# A nanobody against ribosome-binding factor A

The target was ribosome-binding factor A from Candidatus Tremblaya phenacola.

Target sequence: MSFEHIKNPLSYKRSISRLKYELLNILSNTEELRDNIITTQNLVLTKDRKRLIVSFSSLFGNINKVARMLSSYSKTICRILYARVNLKGFPRLTFIPVSKS

Starting nanobody, numbered sequentially along the chain: EVQLVESGGGVVQPGGSLRLSCVASRIISRLHGMAWYRQTPGNQRDWLATILEGGATHYADSVKGRFTVSRDNAKNTVYLQMNSLRPEDTALYYCRDLVKDYWGQGTLVTVSS

Here is the predicted structure of the unmutated complex.
């Protein structure tokens, strides 16, 4: 299943849920990031499919420092994510801070 | 062509208030998620506040309780109300369209005694 072929709302929901799961796994297992305890709130693929927008929060650390670190790893994270969920189109990851809940 | 234009910056004493505006051109179409950032010389831009399409807001700890982001969809405008300003708030302030990743050119805020 690829994101380019999602026409069914249930299939879309399953794809987003799988993507969120794998992203959280990557972040929790990345040595430079795991101590910040990063959680994701929303994942949104843009209509042109060029960008995957990730809303995140961090339990520890300065949120702007964490955001810059995530941005520096974004291509690597995207490549790992593509490999795990067969993400077609290879979108650019953009990390957007949100408030802790 | 400029898609986002910030305004409302100026010089203010500590403890003062300013209201910044960010007007989006029709090319951006509708206000999606919008955010405010600021930058001091020699540093990268720091995120301050986000207002989502549905009206939900998020704030960095450094400004929570002092700054309020709001939107007026009819005017395609996002605002940043800044209260209890401190010298540390002196910076160039930018708005950003989170969907299209457009930035304005910034508006300068100076807080000095």

All structures and binding effects described here were computed, and none has been tested at the bench.

## Where CDR3 and CDR2 met the target

We began in the binder's CDR3 with V99E and K100Y, a pair that was likely a wash for predicted binding. V99 had made a backbone hydrogen bond to target R51, whereas the glutamate rested against target K47. K100 had only grazed R51, and the tyrosine found no lasting partner. Binder R30 also ended up near K47, positive beside positive. Gains and losses may have cancelled, and the starting design remained the incumbent.

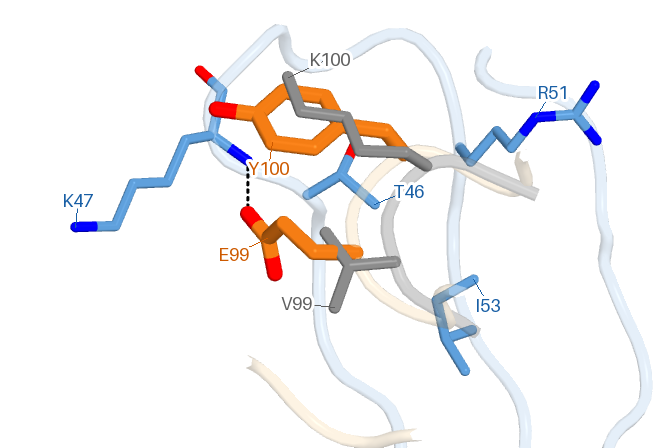
V99E and K100Y near target T46, K47, R51 and I53, with old side chains in gray, new ones in orange and target residues in blue. These views use one predicted model apiece and draw its polar contacts as dashes; the text follows the consensus of the predictions, so the two can differ.

As for H58N, in CDR2, that candidate was predicted to bind far more loosely. The histidine had lain against V98 and S99, in the target's C-terminal loop, and hydrogen-bonded to the S99 backbone. With asparagine, no reliable bound arrangement emerged. An amide can make hydrogen bonds too, so I would suspect the loss of the ring's shape and surface.

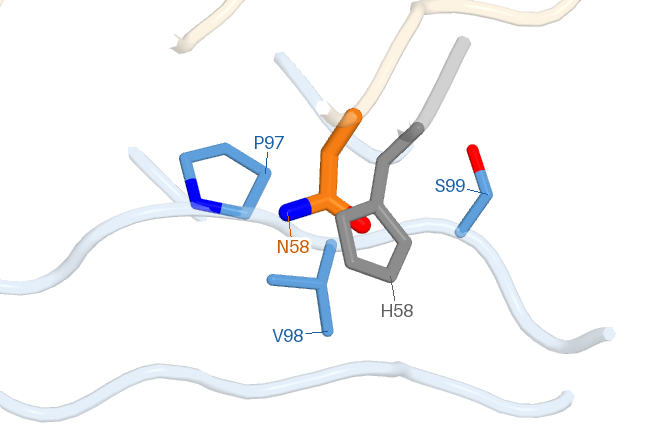
H58N beside target P97, V98 and S99.

Back in CDR3, the computed effect of L98F was favorable. Leucine had touched I96 on a target strand and made a backbone hydrogen bond to target R51. Phenylalanine kept only the I96 contact, while binder T50 gained a hydrogen bond to the backbone of target P97. A broader nonpolar side chain plausibly seated the binder better along that strand. This candidate became the incumbent.

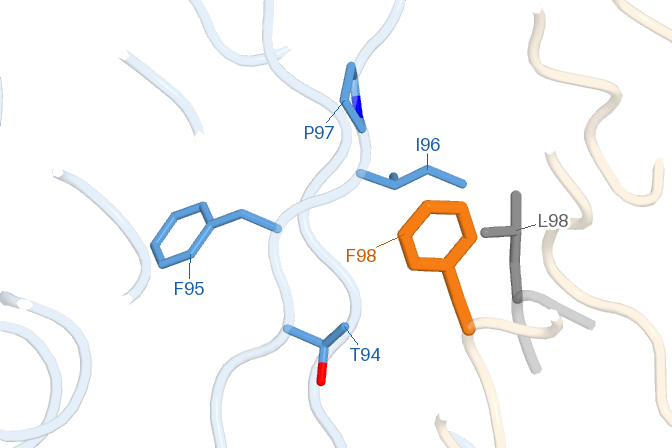
L98F beside target T94, F95, I96 and P97.

The model suggested that H32N with F98L left affinity lower than before. In CDR1, the histidine's contact with target V44 disappeared. Restoring leucine brought back the backbone bond to target R51, but binder T50 lost its bond to target P97. That mirrored the previous result and fitted a preference for phenylalanine, although H32N may have shared the cost. We kept F98.

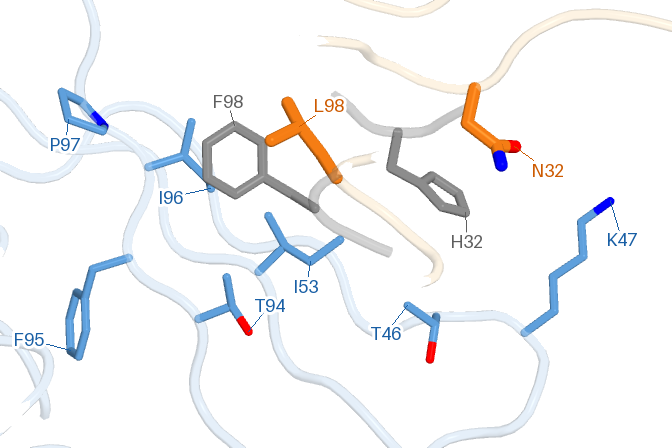
H32N and F98L, shown with target T46, K47, I53 and T94 through P97.

## CDR2 and the target's C-terminal loop

H58N together with Y59L was likely a setback for predicted binding. This time the asparagine held the hydrogen bonds that histidine made to the backbone and side chain of target S99, and still touched V98, but it no longer packed against S99. L59 made a backbone bond to S99, which the tyrosine had only brushed in the incumbent. Elsewhere, binder W47 lost target V98 and binder T50 lost target P97. Hydrogen bonds to the serine were apparently not enough, and the incumbent stood.

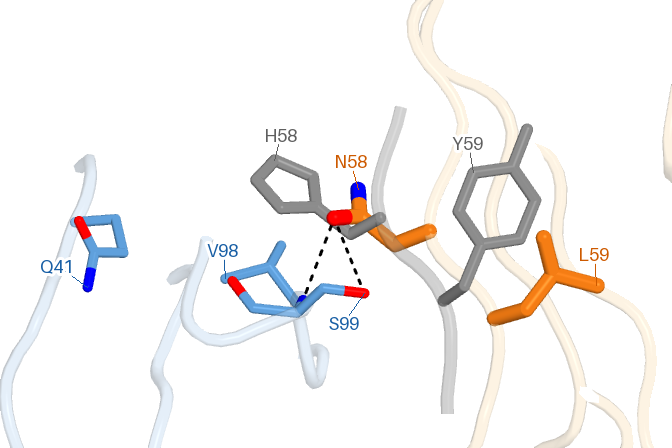
H58N and Y59L near target Q41, V98 and S99.

With L52F and H58R, both in CDR2, the binder was expected to hold the target much more loosely. L52 had only skimmed target S55, while H58 had been closely engaged with the target's loop. The candidate gave no trustworthy complex, so there were no new contacts to read. Long, flexible arginine may be a poor stand-in for a compact ring, but the bulkier residue at 52 could also have interfered.

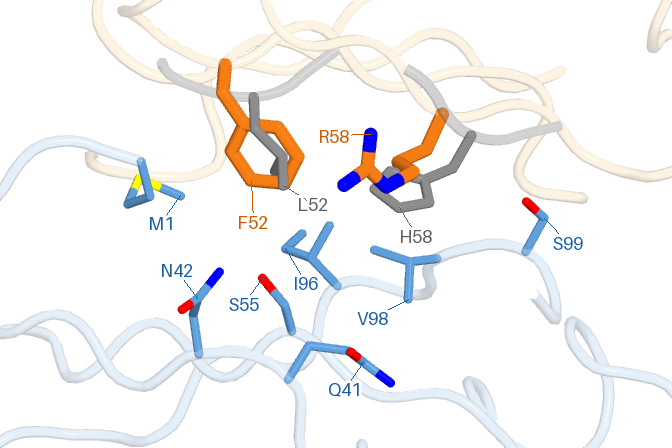
L52F and H58R, with target Q41, N42, S55, I96, V98 and S99 among the residues drawn.

## CDR3 and its neighbors near target R51

For K100R with D101S, the predicted effect was unfavorable. In the incumbent, binder K100 formed a salt bridge with target D48. Arginine kept the charge but lost the bridge, merely grazing target R51. The serine hydrogen-bonded to R51, which the aspartate had scarcely reached, and binder L52 and F98 gained contacts with target I96 and F95, respectively. Perhaps the lost bridge, or the removal of a negative charge near R51, outweighed those gains. Neither substitution was kept.

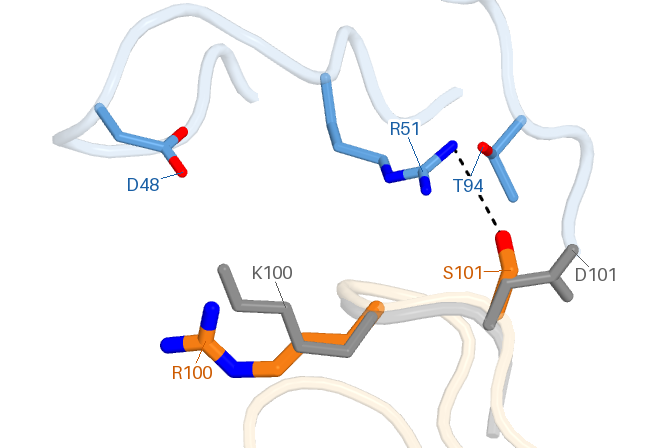
K100R and D101S near target D48, R51 and T94.

The model put affinity far lower after H58T and V99Q. No dependable pose remained to show what became of the histidine's hold on target V98 and S99, or the valine's backbone bond to target R51. Threonine is short and branched, with little of a ring's flat surface. Given the earlier candidates, position 58 was the stronger suspect, though this pair could not establish that.

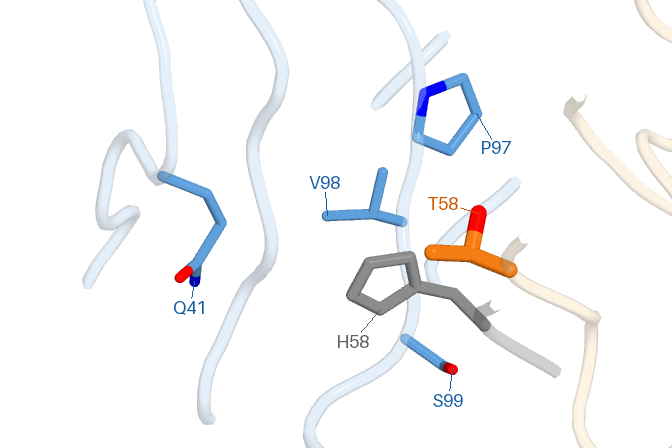
H58T beside target Q41, P97, V98 and S99.

Y59L combined with V99E was likely an improvement in predicted binding. Leucine, like tyrosine, made only glancing contact with target S99. The glutamate preserved the backbone bond to target R51 and added packing against target T46. Its longer, acidic side chain may suit a neighborhood containing the target's K47 and R51, although no salt bridge appeared. Each substitution had been tried with a different partner, and neither alone, so the credit belonged to the pair. Both joined F98 in the new incumbent.

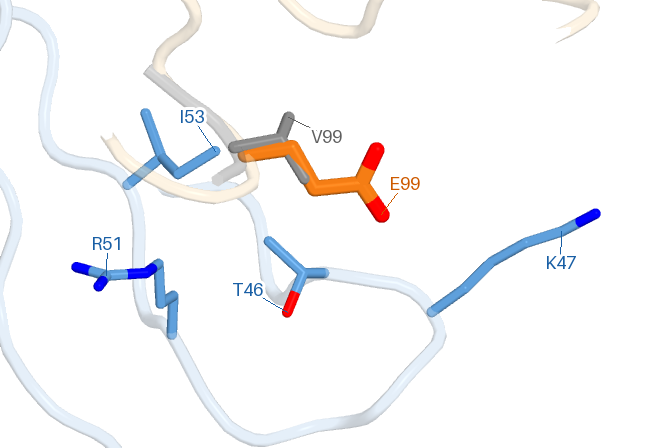
V99E near target T46, K47, R51 and I53.

Turning to F98Y with K100Q, this candidate was predicted to bind about as well as the incumbent. Tyrosine lay against target I96 just as phenylalanine had, consistent with the ring being the useful feature. Glutamine gave up the salt bridge to target D48 and only brushed R51. That bridge therefore looked dispensable here, which weakened it as an explanation for the K100R and D101S result. We stayed with F98 and K100.

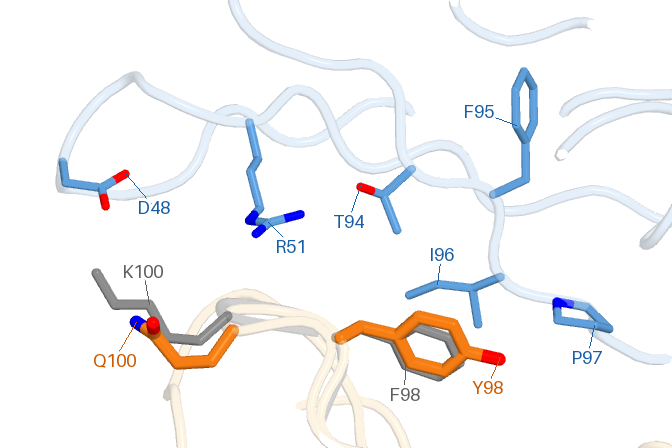
F98Y and K100Q, shown with target D48, R51 and T94 through P97.

## CDR2 and CDR3 along the target's strand

The computed effect of L59T was essentially nil. Both side chains sat at the margin of target S99, and although binder E99 lost its backbone bond to target R51, no cost was evident. A position so lightly engaged can plausibly accept either a nonpolar or a small polar side chain. L59 stayed.

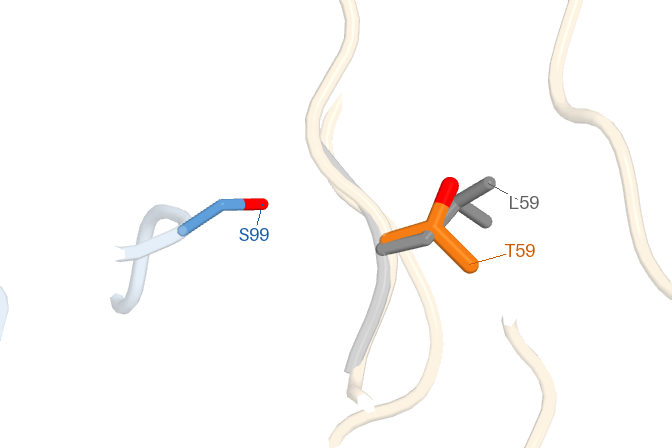
L59T beside target S99.

The model suggested that T50V with F98S left affinity far lower than before. T50 in CDR2 had hydrogen-bonded to the backbone of target P97, and F98 had covered target I96. Valine has threonine's shape without its hydroxyl, and serine has none of phenylalanine's nonpolar bulk. The candidate could not be placed with confidence. It may have given up two holds on the same strand at once, but their shares could not be separated.

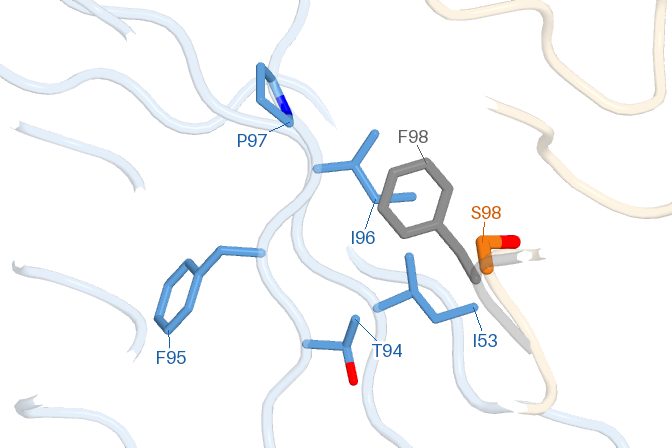
F98S laid onto the earlier design's pose, near target I53 and T94 through P97.

## CDR1 and CDR2 at the rim

R30S with H32D, both in CDR1, was likely a step forward in predicted binding. Neither position had a steady target contact in the incumbent or afterward. The differences lay elsewhere: binder W47 gained target S99, binder L52 gained target I96, and binder F98 gained target T94. Meanwhile, the framework's R45 and D46 lost a backbone bond and a salt bridge, respectively, to R68 on a target helix.

Making CDR1 more negative may have suited this lysine- and arginine-rich target, but no direct contact explained the gain. Both substitutions were carried forward in the new incumbent.

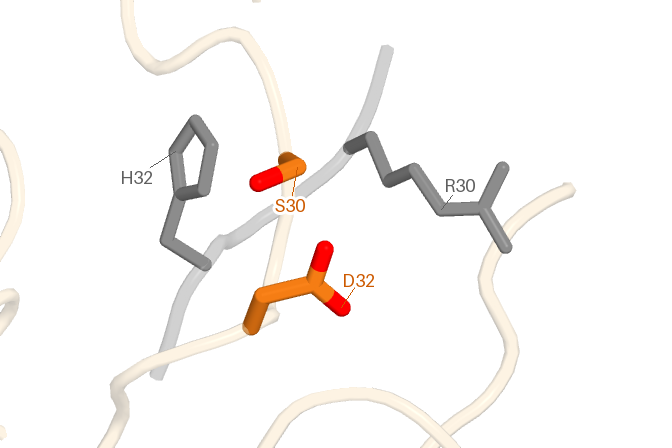
R30S and H32D, with no target residue close enough to be drawn.

With G54D, in CDR2, the binder was expected to hold the target more loosely. Neither glycine nor aspartate made steady contact, and the only loss was binder W47's packing against target S99. Glycine permits backbone turns that other residues resist, so the loop may have been strained, though the contacts left the cause open. Extra negative charge evidently did not help everywhere, and G54 stayed.

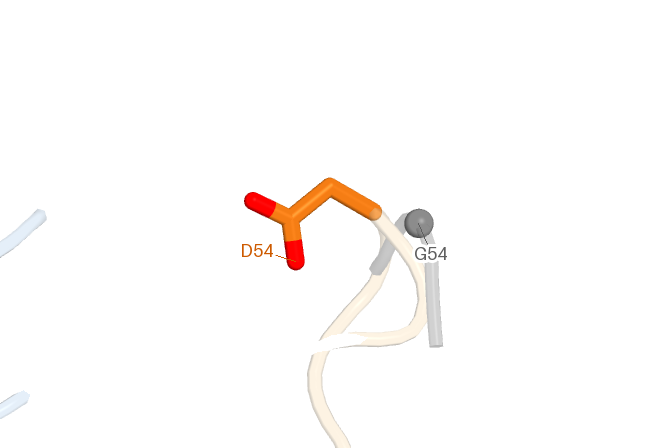
G54D, with no target residue near enough to be shown.

## Contacts from target T94 to S99

H58N, now on the updated incumbent, had a strongly unfavorable predicted effect. Asparagine still touched target V98 but lost both the packing and the hydrogen bonds at S99. Binder W47, L52 and F98 also lost their respective contacts with target S99, I96 and F95. The framework bonds to target R68 returned without rescuing the candidate. This single substitution suggested that the histidine helped position the binder along the whole segment, and H58 was retained.

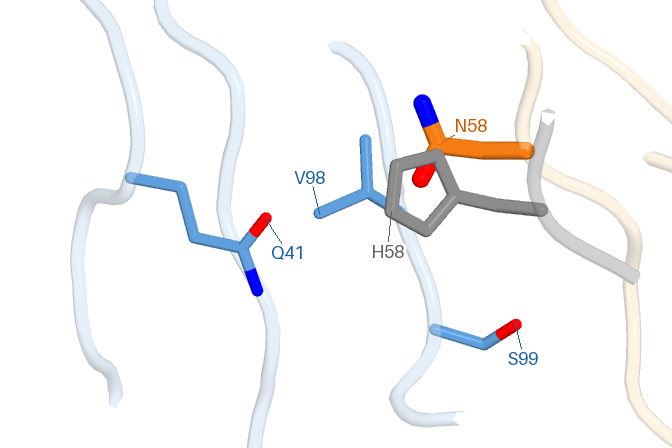
H58N near target Q41, V98 and S99.

The model placed affinity much lower after F98V and E99D, which shortened neighboring CDR3 side chains. Phenylalanine had spanned target T94, F95 and I96, whereas valine kept I96 and touched I53 instead. Aspartate, like glutamate, met target T46. Binder T50 lost its packing on target I96, and binder W47 lost target S99. At target R68, binder R45 and D46 regained their bonds while Q44 lost its own. Reduced coverage of the strand seemed the likelier cause, though E99D could have contributed. The incumbent held.

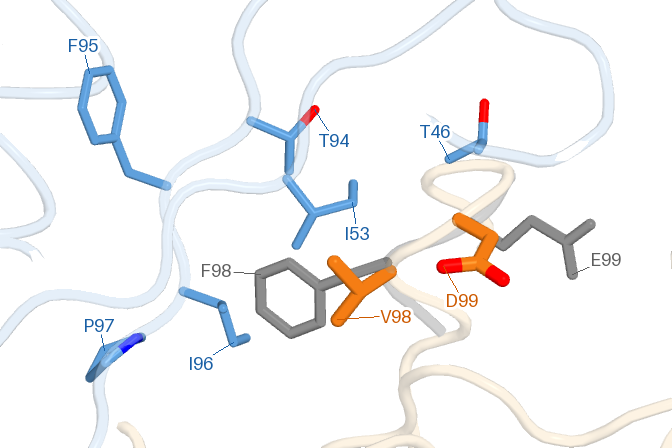
F98V and E99D, shown with target T46, I53 and T94 through P97.

T50N with L59F was likely a wash for predicted binding. Asparagine preserved the hydrogen bond to the backbone of target P97 but not the packing on I96, and F59 made a backbone bond to target S99. Binder W47 lost S99, binder F98 lost target T94, and the bonds to target R68 again shifted from binder Q44 to R45 and D46. Another hydrogen-bond donor thus seemed acceptable at 50, at least in this pairing. Neither substitution was adopted.

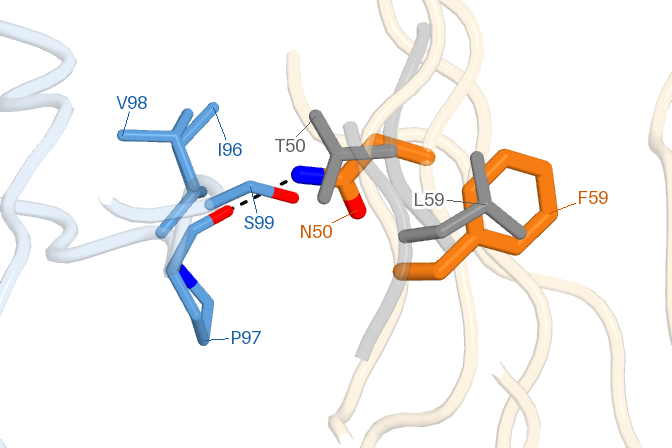
T50N and L59F beside target I96, P97, V98 and S99.

## What the target wanted

The best design overall carried R30S, H32D, Y59L, L98F and V99E. It was predicted to bind far better than the starting nanobody, with a confidently modeled interface.

Final sequence: EVQLVESGGGVVQPGGSLRLSCVASRIISSLDGMAWYRQTPGNQRDWLATILEGGATHLADSVKGRFTVSRDNAKNTVYLQMNSLRPEDTALYYCRDFEKDYWGQGTLVTVSS

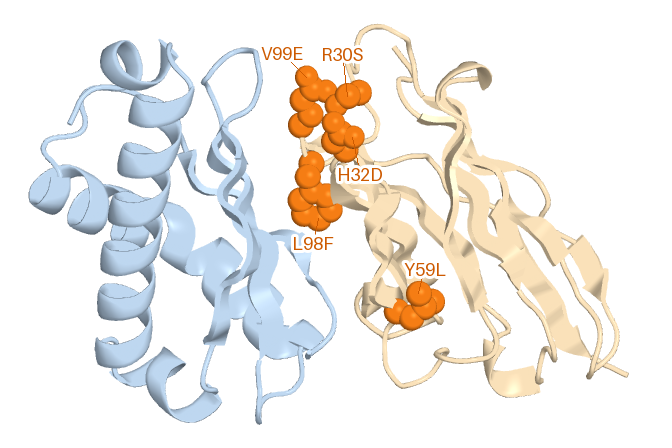
The final complex, with the target in pale blue, the binder in pale orange and side chains that differ from the start as orange spheres.

The predictions favored a binder that covered the target from T94 to S99. They called for histidine at binder position 58, packed against target V98 and S99 and hydrogen-bonded to the serine. At binder position 98 they favored an aromatic ring over target I96, with phenylalanine chosen and tyrosine tolerated in a pair. Position 50 appeared to suit a side chain able to donate a hydrogen bond to the target's P97 backbone, and L52 added nonpolar contact with I96.

In the framework, W47 lay across target I63 and P97 through S99, while Q44 and D46 met target R68 and N64. These positions were never varied, so their preferences remained unknown. The predictions also favored glutamate at binder position 99, beside target T46, and a less positive CDR1, although both gains came from paired substitutions. Position 59 was permissive, and the salt bridges to target D48 and R68 looked negotiable.

What the predictions argued against was replacing H58, putting a small side chain at binder position 98, or exchanging G54 for aspartate. Throughout, a close fit along the target's strand and C-terminal loop seemed to matter more than any one charged pair.